Recognition of a bacterial N-acetyltransferase by a minibinder

A tyrosine follows a proline and an aspartate in a loop near the C-terminus of a bacterial N-acetyltransferase, setting an aromatic ring beside a negative charge. This enzyme is the target.

Target sequence: MITNNKFFIHESSYLDENVEIGEGTKIWHFSHIQSGSIIGENCSIGQNVNISNNVKIGDHVKIQNNVSVYEGVELADYVFCGPSMVFTNIKVPRSEFPQKGSANYVKTIVKKSASIGANASILCGITIGEYAMIGSGTVVTKDVPDYALVIGNPGKVVGLVDKKGNKVQ

Starting binder sequence: NDNYELVNTWVYDKDDDDDEYQEIRKFKDKDGALLFIRYIEYDDGDIDEYDIYYDSDGDFVKQEKQ

Folding the sequences together gives this model.
Amino acid sequence: MITNNKFFIHESSYLDENVEIGEGTKIWHFSHIQSGSIIGENCSIGQNVNISNNVKIGDHVKIQNNVSVYEGVELADYVFCGPSMVFTNIKVPRSEFPQKGSANYVKTIVKKSASIGANASILCGITIGEYAMIGSGTVVTKDVPDYALVIGNPGKVVGLVDKKGNKVQ
Amino acid sequence: NDNYELVNTWVYDKDDDDDEYQEIRKFKDKDGALLFIRYIEYDDGDIDEYDIYYDSDGDFVKQEKQ
Repeated sequence: MITNNKFFIHESSYLDENVEIGEGTKIWHFSHIQSGSIIGENCSIGQNVNISNNVKIGDHVKIQNNVSVYEGVELADYVFCGPSMVFTNIKVPRSEFPQKGSANYVKTIVKKSASIGANASILCGITIGEYAMIGSGTVVTKDVPDYALVIGNPGKVVGLVDKKGNKVQ
Repeated sequence: NDNYELVNTWVYDKDDDDDEYQEIRKFKDKDGALLFIRYIEYDDGDIDEYDIYYDSDGDFVKQEKQ
């Protein structure tokens, strides 16, 4: 177990050079934070989490177990990423025709206080609005409105939520 | 109304061949605070429209059907 005065990181986790991690953040077992990434204050990074190069994560973000946050993804403050949810960063991947390098990574923005349910999949190139709620197992294929509840495959807006996530429409 | 401003619109088609779609519009007051969200469903010529109001803390206040 590795601890310093600023943040906690378990000894089984790896921190690359040129990573910034804010005060109070905890990084649990078997995780990897790659070079150039910035993680804010008071975040909780679960087990088996991969944060790729040059990823920007705000304050008070919770990333549950078995999540990869690929380059091109940006998480604002108070975002919740449920266990085993999936981000992507290439729209049309083909093993025969690799698209290597940061210039090919398609941006995904998760705005303040949005929550992404367990095992949800987020196609790249979209914005998930503030306070949006993505149901477990949902496949999100389009921009998600602020305060929207999105469920299904493909994901559809089925209602609106309040700031606490309670359905109000 | 002069007291609020439309700041965002989202449109969702339910499928490519369907006349069913949704429109969500976000409105803020003149000070930039969220005032209400207009939720509109179009279903085979029928229109259901709701305004969902939030207070300054982001808590639900009321829903008004048009």

All structures and outcomes here are a computer model's reading of the interface, and none is a laboratory measurement. The binder has 66 residues, so every higher residue number belongs to the target. Each mutant is made from the best design so far, and its substitutions are kept only if it improves on that design. The starting binder has no reliably predicted placement on the target.

After W to D at position 10 and F to V at position 60, the binder is predicted to hold the target more loosely than the starting design does. Aromatic rings leave the first strand and a loop, but neither design docks clearly enough for contacts to explain the loss.

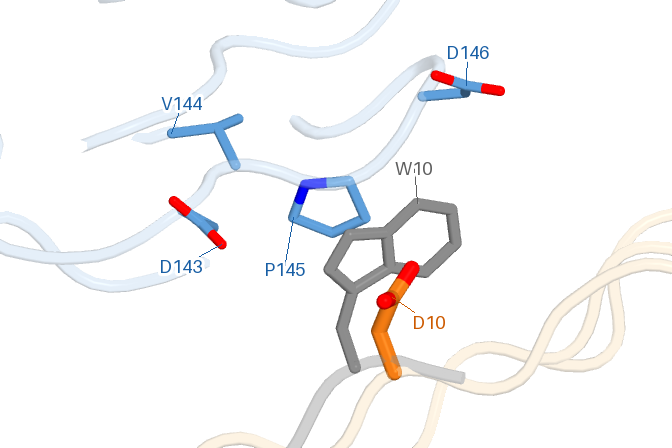
W to D at position 10 near target D143 to D146, with the old side chain gray, the new one orange and the target blue. Throughout, dashed lines are the polar contacts of just the one model drawn; the discussion ignores those that don't recur across predictions.

Introducing I to E at position 24, I to V at position 52 and Y to F at position 54 decreases predicted affinity. The second strand gains a charge, and the fourth loses a methyl and a hydroxyl. The placement remains uncertain, as does the cause.

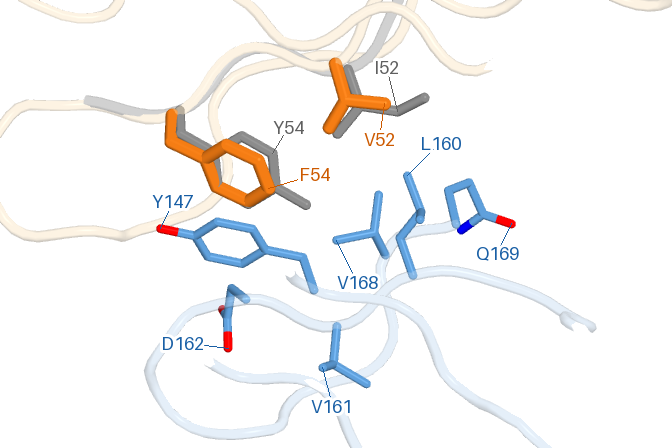
Y to F at position 54 and I to V at position 52, near target Y147, L160 and V161.

In the modelled complex, the mutant with Y to Q at position 12 binds far more favorably than the starting design. The binder now takes a definite position, with Q12 on its first strand grazing target K142 and K156. A smaller, flexible side chain may fit where the ring cannot. This becomes the best design so far.

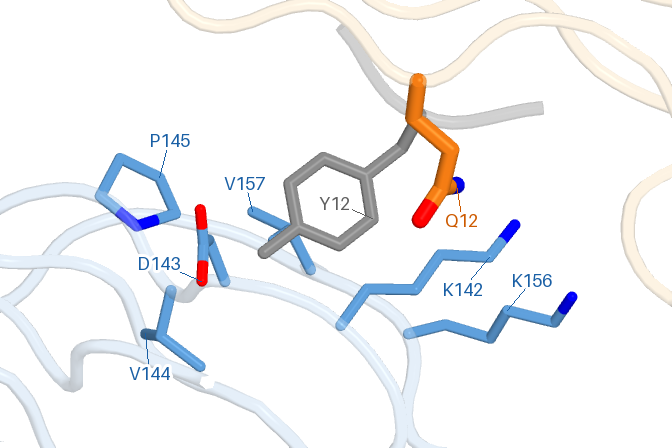
Y to Q at position 12, near target K142, K156 and V157.

After Q to Y at position 12, R to N at position 25 and I to T at position 52, the predicted hold is far looser. Y12 lies against K142, P145 and V157 and hydrogen-bonds to the D143 backbone, while binder W10 loses its own bond there and D15 loses its salt bridge to K142. Polar T52 only skims L160, where isoleucine packs, and position 25 stays out of steady contact. The returning ring plausibly displaces useful neighbors, though T52 may share the blame.

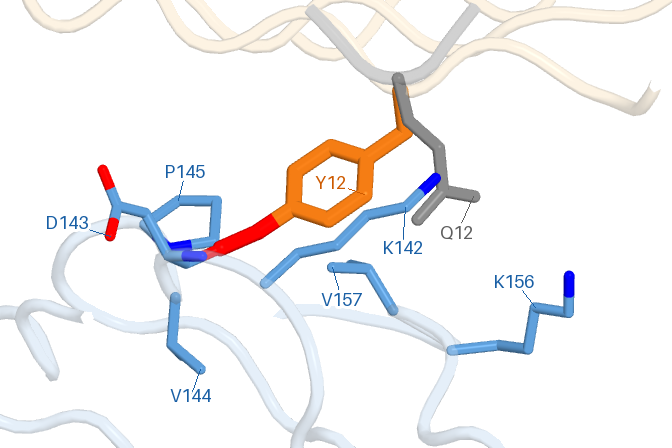
Q to Y at position 12, near target K142, D143, P145 and V157.

Introducing D to L at position 17 leaves predicted affinity essentially unchanged. Charged or nonpolar, this loop residue only brushes P154 and K156, and D17 stays.

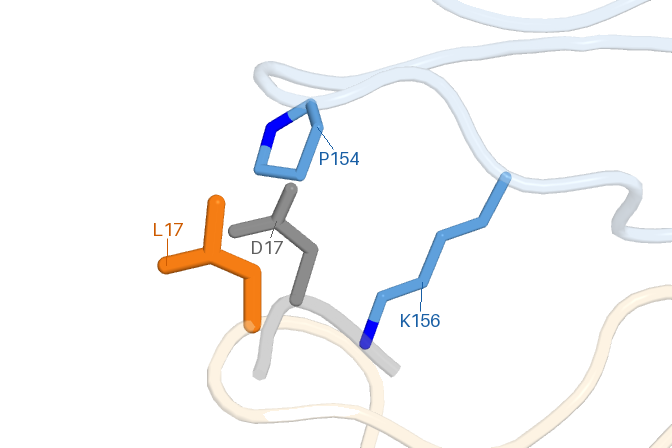
D to L at position 17, near target P154 and K156.

The mutant with D to E at position 18, R to Y at position 38 and Y to H at position 50 is computed to bind about as favorably as the best design so far. Position 18 gives up salt bridges to K142 and K156, and D15 loses its bridge to K142. On the third strand, Y38 trades arginine's hydrogen bonds to the V157 backbone and Q169 for packing against G159 and Q169, while H50 gains a bond to Q169. Gains may offset losses, and nothing is kept.

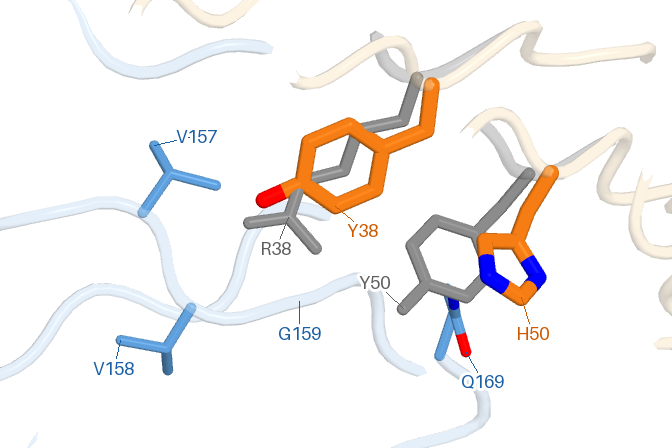
R to Y at position 38 and Y to H at position 50, near target V157, G159 and Q169.

After I to V at position 24, the binder is expected to hold on about as tightly. Valine settles against P145, whereas isoleucine lightly meets P145, V157 and L160. Either branched side chain seems adequate, and I24 remains.

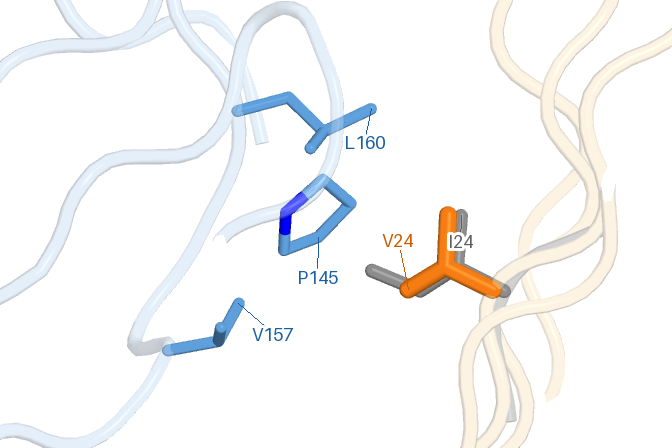
I to V at position 24, near target P145, V157 and L160.

Introducing D to P at position 13 and Q to W at position 22 increases predicted affinity. On the second strand, W22 replaces a hydrogen bond to the V157 backbone with packing against P145 and V157. W10 shifts from D143 and V157 to D146, and Q12 bonds to K142. Added nonpolar burial may help, as may a stiffer loop at P13, which makes no lasting contact. Both substitutions are kept.

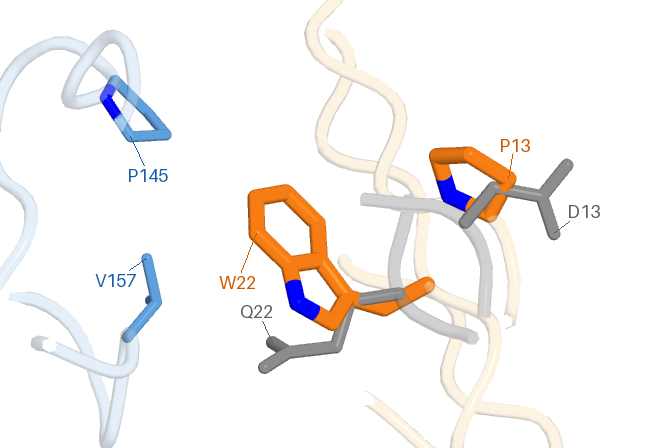
Q to W at position 22 and D to P at position 13, with target P145 and V157.

The mutant with Q to L at position 12, W to Q at position 22 and Q to A at position 63 binds more favorably again in the model. L12 leaves K142 to cover V157, and the restored Q22 regains its bond to that residue's backbone. A63, on the fifth strand, rests against Q169. In the acidic loop, D18 loses both salt bridges, but D15 gains one to K156 and D19 packs against that lysine. Satisfying both the side chain and the backbone of V157 may account for the gain. All three substitutions are carried forward.

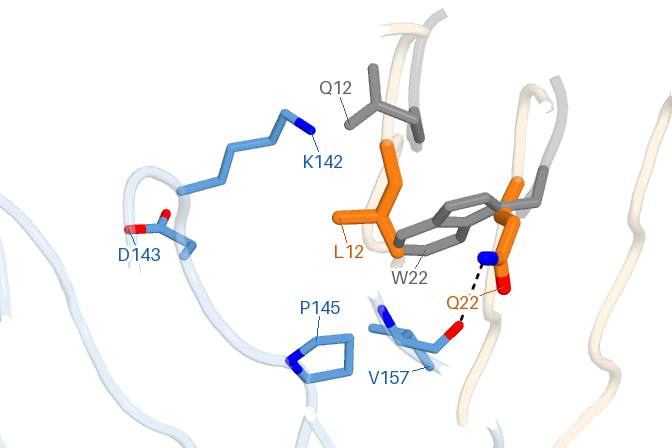
Q to L at position 12 and W to Q at position 22, near target K142, P145 and V157.

After D to I at position 15 and R to Q at position 38, the predicted hold is far looser. I15 still meets P154 but cannot form salt bridges with K142 and K156. The shorter Q38 keeps the bond to Q169 and loses the one to the V157 backbone. Either polar loss could matter.

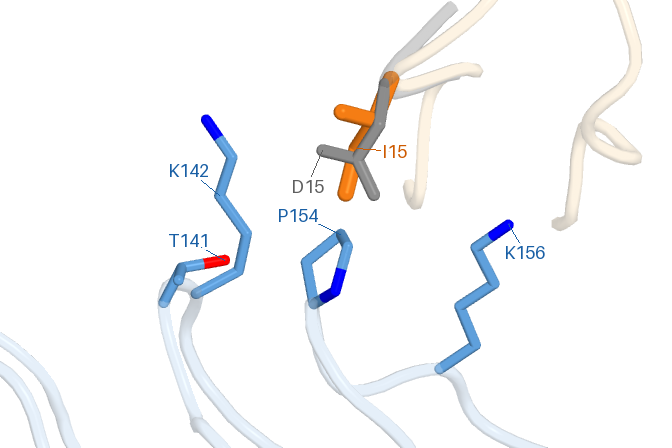
D to I at position 15, near target K142, P154 and K156.

Introducing L to A at position 34 and Y to R at position 50 sharply decreases predicted affinity. Alanine on the third strand no longer reaches Y147, and arginine on the fourth hardly meets Q169, where the tyrosine packs. Binder L35 and I37 move onto Y147 while D15 loses both lysines, suggesting that the sheet slips.

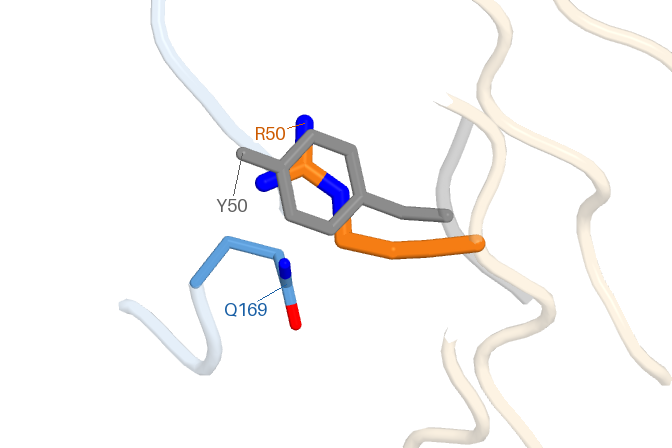
Y to R at position 50, near target Q169.

The mutant with F to Y at position 60 is modelled to bind about as favorably as the best design so far. Both rings lie against V168, so the hydroxyl appears to add little, and F60 stays.

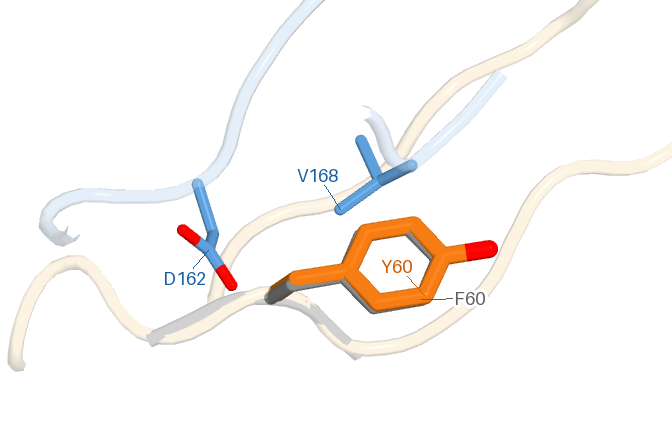
F to Y at position 60, near target D162 and V168.

After D to M at position 15 and Y to V at position 54, the binder is predicted to hold on far more loosely. It also docks differently: M15 lies by K163 and K164, and V54 by V157. Aspartate's salt bridges are gone, as are tyrosine's packing against Y147 and its bond to the V161 backbone. Together these contacts probably help fix the orientation.

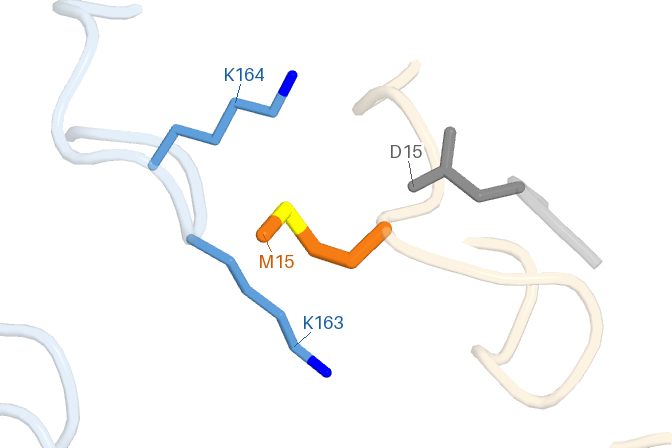
D to M at position 15, with target K163 and K164 and the old binder superimposed on the new pose.

Introducing I to V at position 52 and F to Y at position 60 leaves computed affinity about the same, and neither is kept. Contacts with L160, Q169 and V168 persist. Valine preserves packing that the similarly sized threonine loses, suggesting that L160 prefers a nonpolar partner.

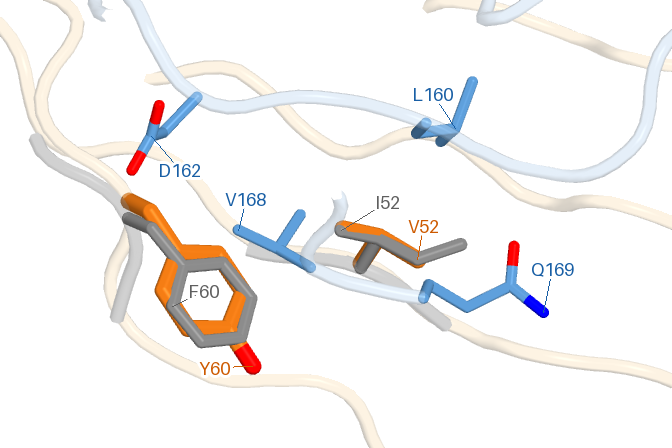
I to V at position 52 and F to Y at position 60, near target L160, V168 and Q169.

The mutant with L to A at position 12, P to R at position 13 and Y to W at position 54 binds far less favorably in the model. A12 falls short of V157, and R13, like proline, only grazes K142. W54 covers Y147 and L160 but lacks the bond to V161, and D15 loses its salt bridges. The cost cannot be assigned to one substitution.

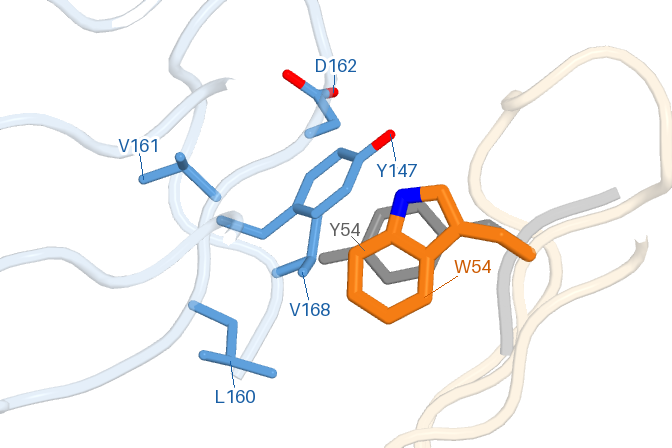
Y to W at position 54, near target Y147, L160 and V161.

After W to R at position 10, the expected hold is far looser. Tryptophan spans P145 and D146, whereas arginine meets only P145 and forms no salt bridge with the nearby aspartates. This loop seems to prefer a broad ring to a complementary charge.

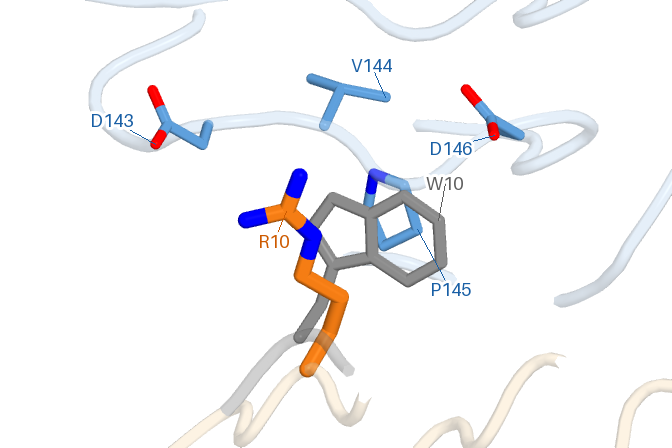
W to R at position 10, near target D143, P145 and D146.

Introducing N to H at position 8, D to Y at position 15 and Y to H at position 50 greatly decreases predicted affinity. H8 loses a faint contact with D146, and H50 still meets Q169. Y15 gives up both salt bridges, and D19 also parts from K156, so lost charge pairing is a likely contributor.

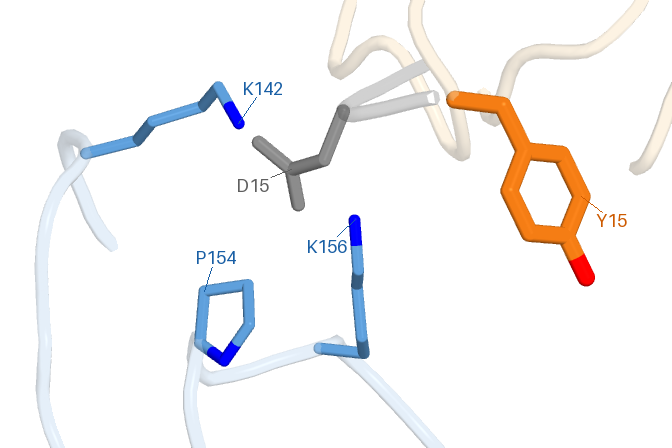
D to Y at position 15, near target K142, P154 and K156.

The mutant with W to M at position 10 and R to L at position 38 is computed to bind far less favorably. It lacks both the ring over P145 and the hydrogen-bond donor for V157 and Q169. It can no longer be placed reliably, so its new contacts are unknown.

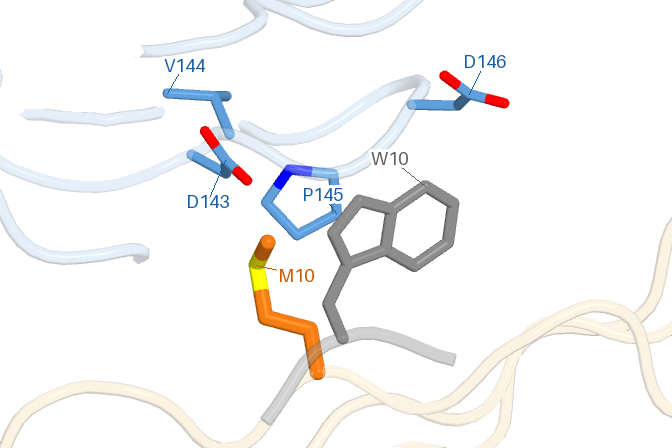
W to M at position 10, with target D143 to D146.

After F to K at position 36, the predicted hold is far looser. From the third strand, phenylalanine spans D146, Y147 and L160, while lysine finds no steady partner. L35 and I37 move onto Y147, and D15 loses its salt bridges. A charge is probably too costly to bury in this largely nonpolar patch.

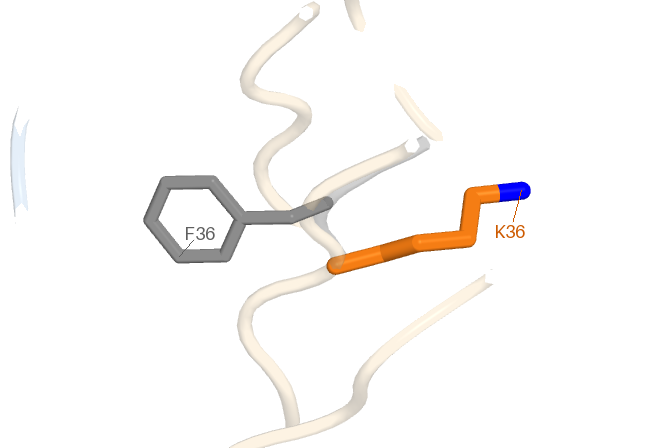
F to K at position 36, with the old binder superimposed on the new pose and no target residue near enough to draw.

The best design overall carries L12, P13 and A63, and is predicted to bind far better than the start.

Its sequence: NDNYELVNTWVLPKDDDDDEYQEIRKFKDKDGALLFIRYIEYDDGDIDEYDIYYDSDGDFVKAEKQ

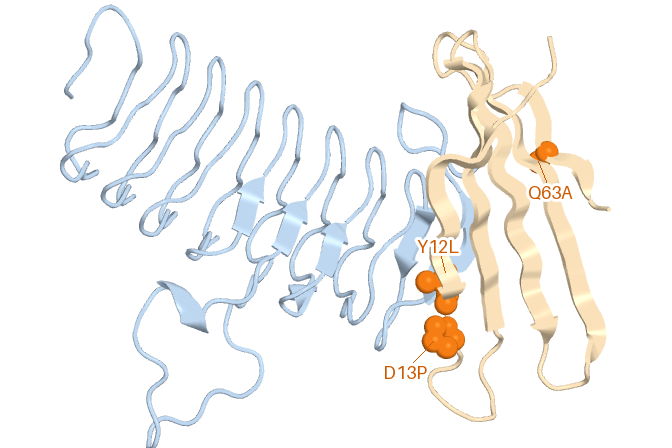
The whole complex, with the target pale blue, the binder pale orange and side chains that differ from the start as orange spheres.

The predictions favor a sheet that lays aromatic and aliphatic side chains across target P145, Y147, V157 and L160. Single substitutions give the clearest support to W10 and F36, where replacing the ring with a positive charge is very costly. Combined substitutions point to L34 and Y54 against Y147, the tyrosine also bonding to the V161 backbone, and to leucine at position 12 over V157, with Q22 bonding to its backbone. Tyrosine at position 12 is best avoided. R38 also bonds to V157, although tyrosine is tolerated there in one combination.

Around this core, the predictions favor complementary charges, especially D15 between K142 and K156. Every mutant that replaces it fares far worse, though each carries other substitutions. D19 pairs with K156, K26 with E130 and D146, and D59 with K163, but these binder positions are untested. There is room for leucine at position 17, valine at 24 or 52, and tyrosine at 60, none of which brings a predicted gain.